# Questions at the surface of a GUN4-like domain

What would a binder find at the heart of this site? A phenylalanine on a target helix, one turn along from a glycine and surrounded by other greasy side chains, with acidic residues close by. The target is a GUN4-like domain-containing protein from Planktothrix; GUN4 proteins bind porphyrins and support chlorophyll synthesis. All structures here, and all effects on binding, are computed by a structure prediction model scoring the interface, and none is measured.

Target sequence: MSEVELLSDINANYTKLQQFLNDQQWQDANRETFTLIYKIANQKRGFLEQKSIYLLPCRDLCTIDQLWINASQEHFGFSIQAQILEKIMNDKNIDSQWYNEHLGVKIGWRIPKGGFVRYKDLIFDLSAPMGHLPCLMPEGEQWKNNNLYSEIGKIFCFLEKFEHCDYLGLCEQNRYQKVWMKNRFSTSV

Starting binder, a 65-residue minibinder: MKVKLIKYFILPSDKGYQVGAFVNYEDDNGKKLRKWKRSLEPKKNEKEALKEAKKILKKLKKEFK

The phenylalanine is the target's Phe156. In the starting model, the binder's Phe9 and Leu11, on strand 1, pack against it. On strand 3, the binder's Arg34 pairs with the target's Glu86 and Glu163. Each variant below is built on the incumbent, the best design so far, and replaces it only if it is predicted to do better.

## 1. K32Y

What happens when a long, charged side chain becomes an aromatic one at the edge of the site? Binder Lys32, on strand 3, packs on the target's Phe185, and the mutation puts tyrosine there.

The variant is expected to bind about as well as the incumbent, which stays. Tyr32 still packs on Phe185, so either side chain probably covers that ring adequately.

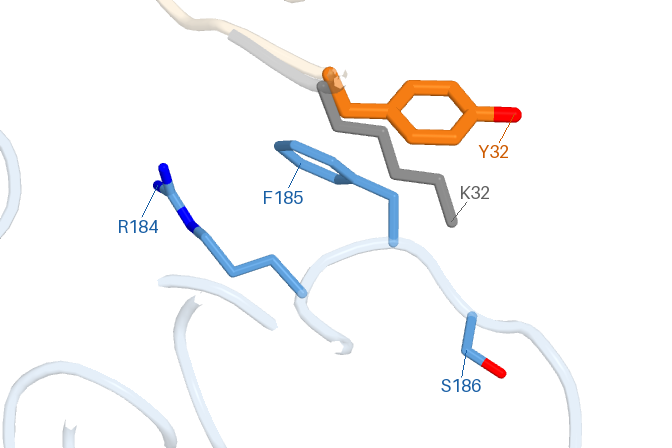
K32Y beside target residues Arg184, Phe185 and Ser186, with the old side chain in gray, the new one in orange and the target's residues in blue. The close-ups each come from a single predicted structure, whose polar contacts are dashed; a bond that most other predictions lack is treated as absent in the text.

## 2. L11F and Y17F

Can the binder offer more aromatic surface to the target's greasy patch? Leu11, on strand 1, packs on the target's Gly153 and Phe156. Tyr17, on strand 2, makes only slight contact with the target's Tyr149. Both become phenylalanine.

Together, the mutations are expected to enhance affinity, and both are carried forward. Phe11 keeps Leu11's contacts and adds the target's Cys157, while Phe17 stays marginal. A larger nonpolar ring at position 11 may explain the gain, but the two mutations are not tested apart.

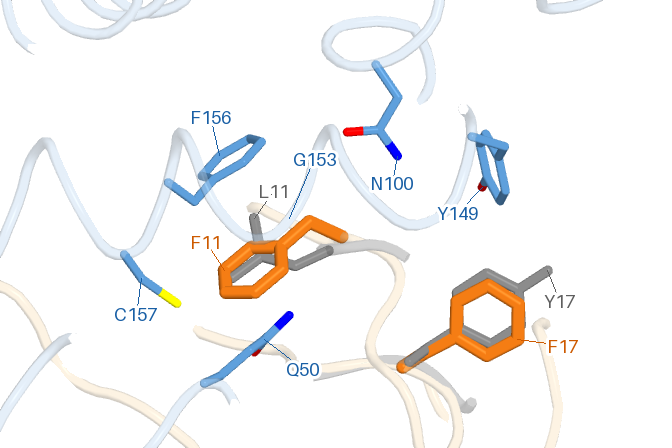
L11F and Y17F near target residues Gln50, Asn100, Tyr149, Gly153, Phe156 and Cys157.

## 3. Y8R

Would a positive charge suit strand 1 where the target has an aspartate nearby? Binder Tyr8 packs on the target's Ser96, and its backbone hydrogen-bonds to the same residue. The mutation replaces tyrosine with arginine.

By the model, this variant is less likely to bind, and the incumbent stays. Arg8 does form a salt bridge with the target's Asp95 and a hydrogen bond to Ser96. Elsewhere, though, Ile10 loses its backbone bond to the target's Asn100, and Trp36 loses packing on Leu159 and Glu160. The new charge pair apparently does not make up for those losses.

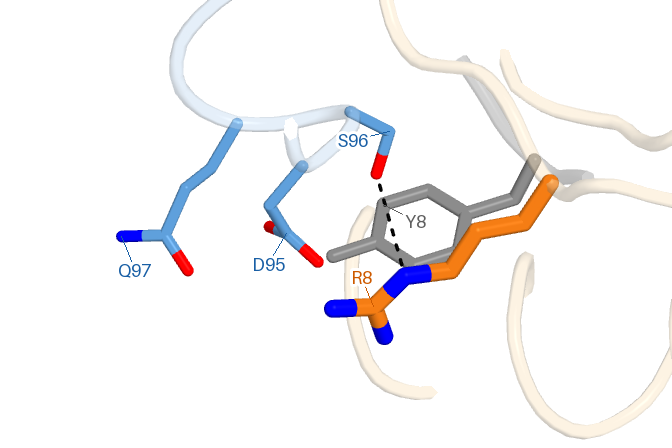
Y8R with target residues Asp95, Ser96 and Gln97.

## 4. L5P

How much does the start of strand 1 depend on its leucine? Binder Leu5 packs on the target's Asn90 and Lys92, and the mutation makes it proline.

The change is expected to hurt, so it is not kept. Pro5 has no lasting contact with the target. Nearby, Lys7 loses its hydrogen bonds to the backbone of the target's Asp91 and Ile94, and Tyr8 no longer packs on Ser96. Proline fits poorly within a strand, which may be why its neighbors suffer too.

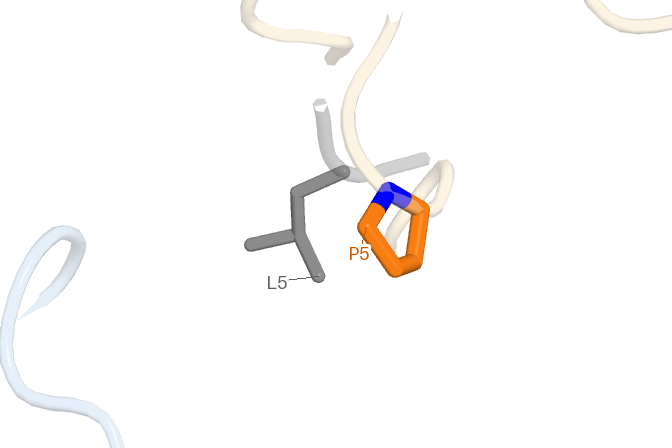
L5P, with the old binder laid onto the new pose; no target residue is close enough to be drawn.

## 5. K7L

Does Lys7 matter for its length or for its polar end? On strand 1, this binder residue hydrogen-bonds to the backbone of the target's Asp91 and Ile94 and to Tyr99, and also packs on Tyr99. The mutation to leucine keeps a nonpolar side chain but removes the amine.

The variant is far less likely to bind, by the model, and the incumbent stands. Leu7 only grazes the target's Met89 and Tyr99. A leucine side chain cannot hydrogen-bond, so the polar contacts go unreplaced, which probably accounts for much of the drop.

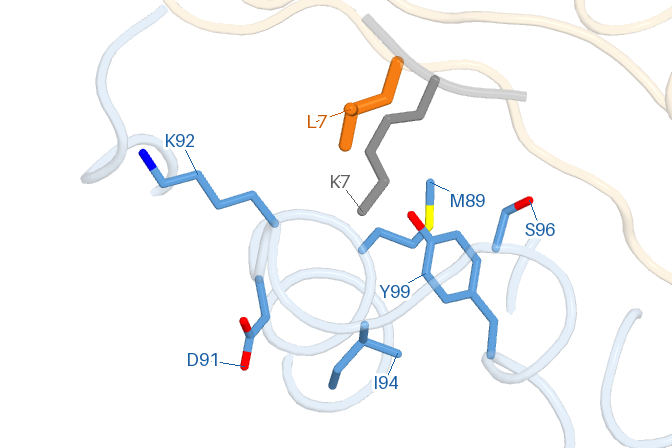
K7L near target residues Met89, Asp91, Lys92, Ile94, Ser96 and Tyr99.

## 6. R34Q

Can a neutral polar side chain stand in for an arginine among acids? Binder Arg34, on strand 3, forms salt bridges with the target's Glu86 and Glu163, hydrogen-bonds to Asn90 and packs on Glu86 and Phe185. It also sits near the target's Arg184, a like charge. The mutation brings in glutamine.

It is expected to reduce affinity greatly, and it is dropped. The model does not place Gln34 reliably, so its contacts cannot be read. Glutamine has no charge with which to pair with the two glutamates, a likely part of the loss.

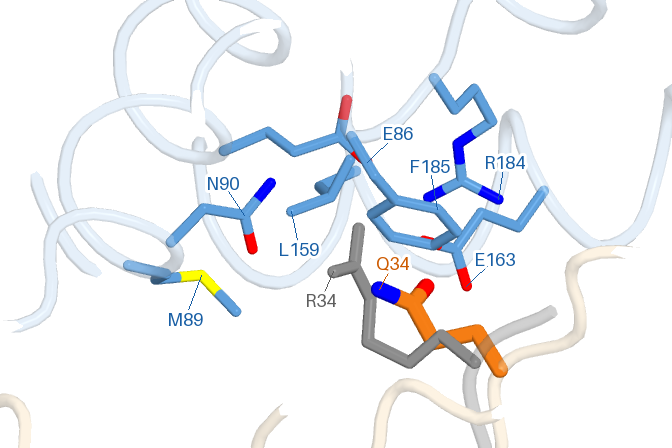
R34Q, with the variant laid onto the earlier design's pose, near target residues Glu86, Met89, Asn90, Leu159, Glu163, Arg184 and Phe185.

## 7. I10T

Does a residue that meets the target only through its backbone care about its side chain? Binder Ile10, on strand 1, makes a backbone hydrogen bond to the target's Asn100. The mutation exchanges isoleucine for threonine.

Predicted affinity is essentially unchanged, and the incumbent remains. Thr10 keeps the backbone bond. Since neither side chain contacts the target, the swap probably has little to disturb.

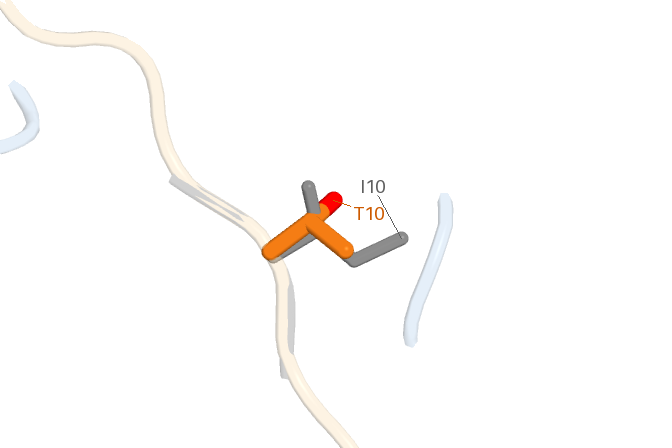
I10T, with no target residue close enough to be drawn.

## 8. K7E

What if the charge at position 7 is reversed? Binder Lys7 still has its hydrogen bonds to the backbone of the target's Asp91 and Ile94 and to Tyr99, along with its packing on Tyr99. The mutation installs glutamate.

The model expects this to hurt badly, and the mutation is not carried forward. Glu7 turns to the target's Ser96, bonding to it and packing on it, while Phe9 loses Tyr99 and Ile10 loses its bond to Asn100. As with leucine here, lysine's own set of hydrogen bonds is gone, which is the likeliest common cause.

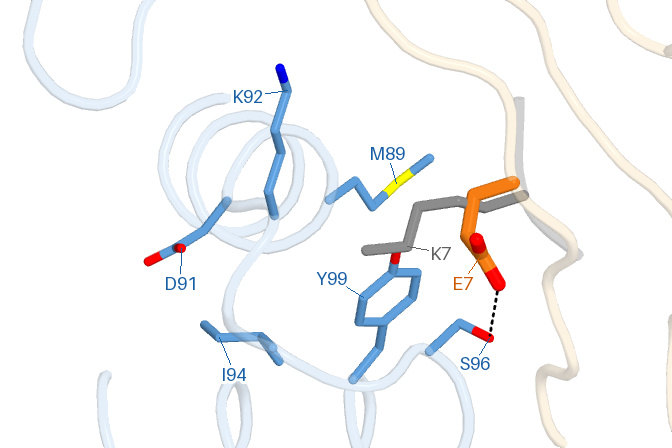
K7E near target residues Met89, Asp91, Lys92, Ile94, Ser96 and Tyr99.

## 9. R38T

Is a second arginine on strand 3 worth its place? Binder Arg38 hydrogen-bonds to the target's Tyr54 and forms a salt bridge with Glu160. The mutation cuts it down to threonine.

This variant is more likely to bind, by the model, and R38T joins the incumbent. Thr38 makes only slight contact with Glu160, so the direct contacts alone would not suggest a gain. Meanwhile Phe9 and Phe11 now pack on the target's Met89, and Pro12 packs on Gly153. This added nonpolar contact may contribute, but the cause remains uncertain.

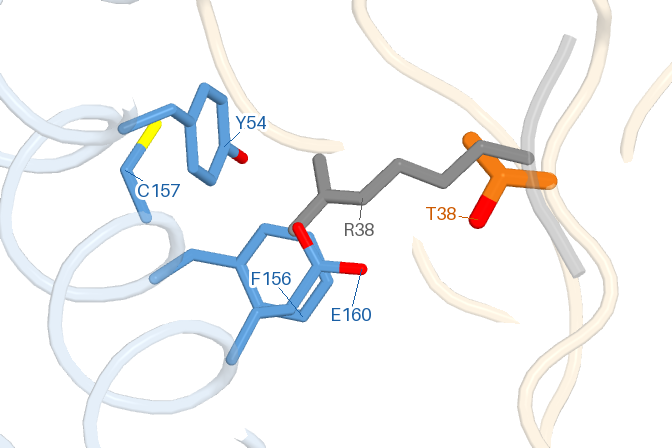
R38T near target residues Tyr54, Phe156, Cys157 and Glu160.

## 10. D14R and N24D

How does the site respond when charge changes at two places at once? In a loop, binder Asp14 packs on the target's Glu49 and Gln50 and hydrogen-bonds to the backbone of Gln50. On strand 2, Asn24 hydrogen-bonds to the target's Asn90 and packs on Phe185. The mutations make these arginine and aspartate.

The pair is expected to reduce affinity sharply, and neither is kept. Arg14 packs on the target's Phe47 instead, and Asp24 keeps Phe185 but not the bond to Asn90. Each position thus loses a hydrogen bond, a plausible reason, though the damage cannot be divided between them.

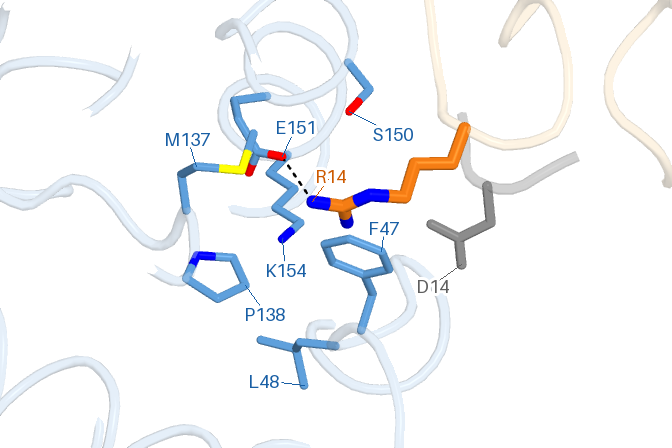
D14R near target residues Phe47, Leu48, Met137, Pro138, Ser150, Glu151 and Lys154.

## 11. Q18I

Is a polar side chain the best partner for Phe156 from strand 2? Binder Gln18 packs on that target residue, and the mutation replaces it with isoleucine.

The variant is expected to help, and Q18I is carried forward. Ile18 packs on the target's Gln50 and Gly153 as well as Phe156. Nearby, Pro12 trades its backbone hydrogen bond to Gln50 for one with the backbone of Gly153. A nonpolar side chain probably suits this greasy neighborhood better than an amide does.

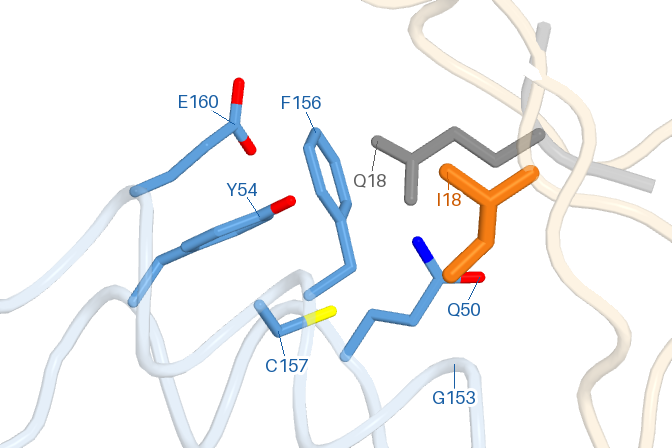
Q18I near target residues Gln50, Tyr54, Gly153, Phe156, Cys157 and Glu160.

## 12. F11D

What does position 11 do with a charge? In the incumbent, binder Phe11 packs on the target's Leu85, Met89, Tyr99 and Phe156. The mutation turns it into aspartate.

A large loss of affinity is predicted, and the incumbent stays. Asp11 hydrogen-bonds to the target's Asn100 and still touches Phe156, but it gives up Leu85, Met89 and Tyr99. A small, charged side chain is likely a poor match for this mostly nonpolar group.

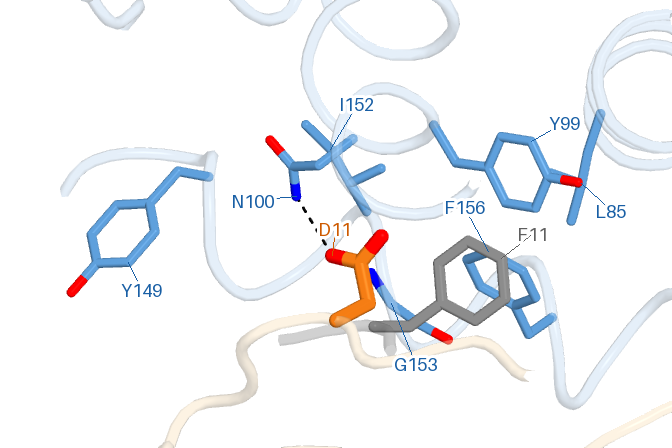
F11D near target residues Leu85, Tyr99, Asn100, Tyr149, Ile152, Gly153 and Phe156.

## 13. P12S

Can serine replace the proline near the end of strand 1? Binder Pro12 packs on the target's Asn100, Tyr149 and Ile152, and shares a backbone hydrogen bond with Gly153. The mutation leaves a smaller, polar side chain.

By the model, the variant is much less likely to bind, so proline remains. Ser12 packs only on Tyr149, and the bond with Gly153 is lost. So are Ile10's bond to Asn100 and the salt bridge between binder Lys15 and the target's Glu49. Serine's smaller nonpolar surface probably contributes.

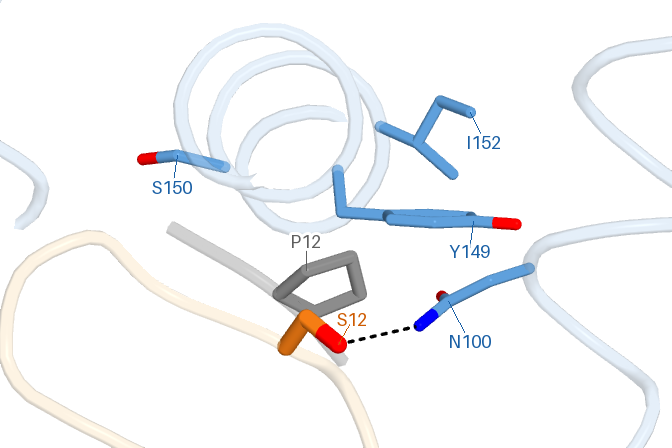
P12S near target residues Asn100, Tyr149, Ser150 and Ile152.

## 14. F9Y and I18P

Do two neighbors of Phe156 tolerate change together? Binder Phe9 packs on the target's Met89, Tyr99 and Phe156, while Ile18 packs on Gln50, Gly153 and Phe156. The mutations are to tyrosine and proline.

Together they are expected to hurt severely, and neither is kept. Tyr9 retains all three of its contacts, whereas Pro18 keeps only a faint touch on Gln50, and Pro12 loses its bond with Gly153. The lost nonpolar packing at position 18 is the more visible problem, but the pair does not isolate it.

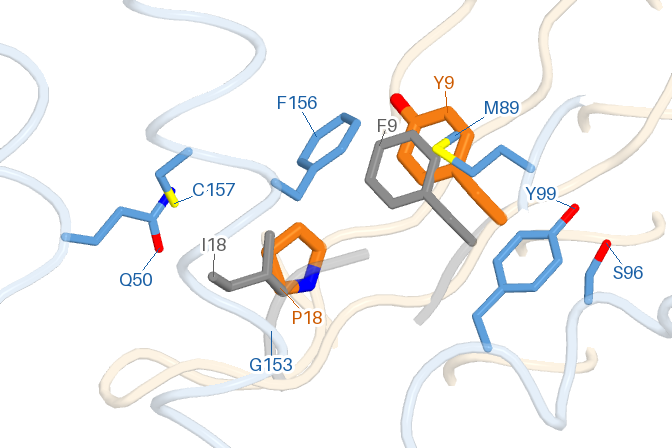
F9Y and I18P near target residues Gln50, Met89, Ser96, Tyr99, Gly153, Phe156 and Cys157.

## 15. L33Q

Does polarity matter where the binder hardly meets the target? Leu33, on strand 3, makes only a faint contact with the target's Phe185, and the mutation makes it glutamine.

No real change in affinity is expected, and the incumbent stays. Gln33 has the same faint contact, so there is probably little at this spot to gain or lose.

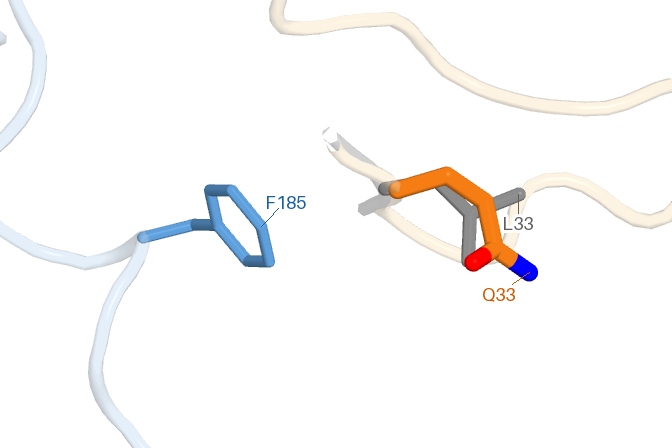
L33Q beside target residue Phe185.

## 16. F11N and N24H

Could an uncharged polar side chain serve at position 11, with a ring at position 24? Binder Phe11 packs on the target's Leu85, Met89, Tyr99 and Phe156. Asn24 hydrogen-bonds to Asn90 and packs on Phe185. The mutations bring asparagine and histidine.

The double variant is far less likely to bind, by the model, and is set aside. Neither new side chain is placed with confidence, so contacts cannot explain the result. Losing the nonpolar ring at position 11 is a likely factor, but the share due to histidine is unknown.

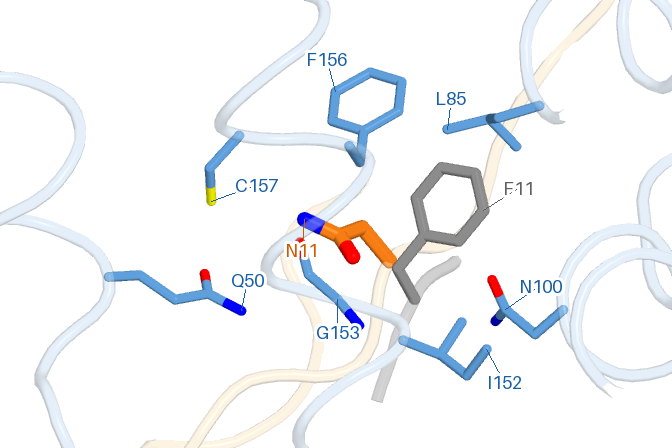
F11N near target residues Gln50, Leu85, Asn100, Ile152, Gly153, Phe156 and Cys157.

## Which design stands at the end?

The last incumbent carries L11F, Y17F, R38T and Q18I, and is predicted to bind far better than the starting design.

Final binder: MKVKLIKYFIFPSDKGFIVGAFVNYEDDNGKKLRKWKTSLEPKKNEKEALKEAKKILKKLKKEFK

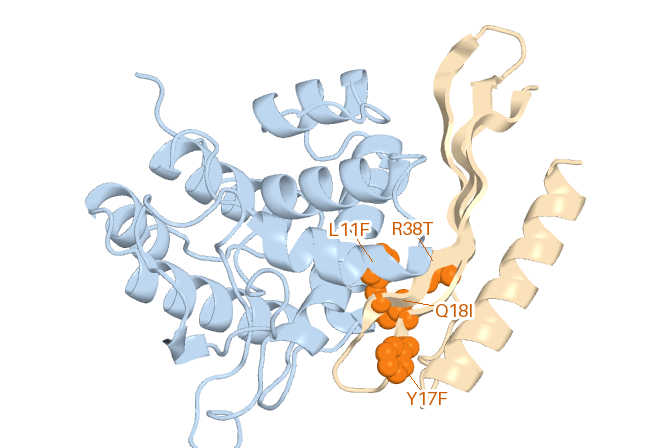
The whole final complex, with the target in pale blue, the binder in pale orange and the side chains that differ from the start as orange spheres.

## What does this target want from a binder?

The predictions favor a nonpolar core around the target's Phe156. Position 11 favors a large aromatic side chain: aspartate is strongly disfavored, and asparagine fares badly in a pair. Isoleucine is preferred to glutamine at position 18, and proline looks risky there. Proline is preferred to serine at position 12.

Around that core, specific polar contacts matter. Position 7 favors lysine, which reaches the backbone of the target's loop, and neither leucine nor glutamate replaces it. Position 34 favors arginine facing Glu86 and Glu163. Yet charge is not always worth having: threonine is preferred to arginine at position 38, and arginine at position 8 is disfavored despite its new salt bridge. Asp14 and Asn24 are best left alone, though they were changed only in pairs.

At position 5, leucine is favored over proline. Positions 10, 32 and 33 tolerate the single changes tried, which leaves them free for other design needs.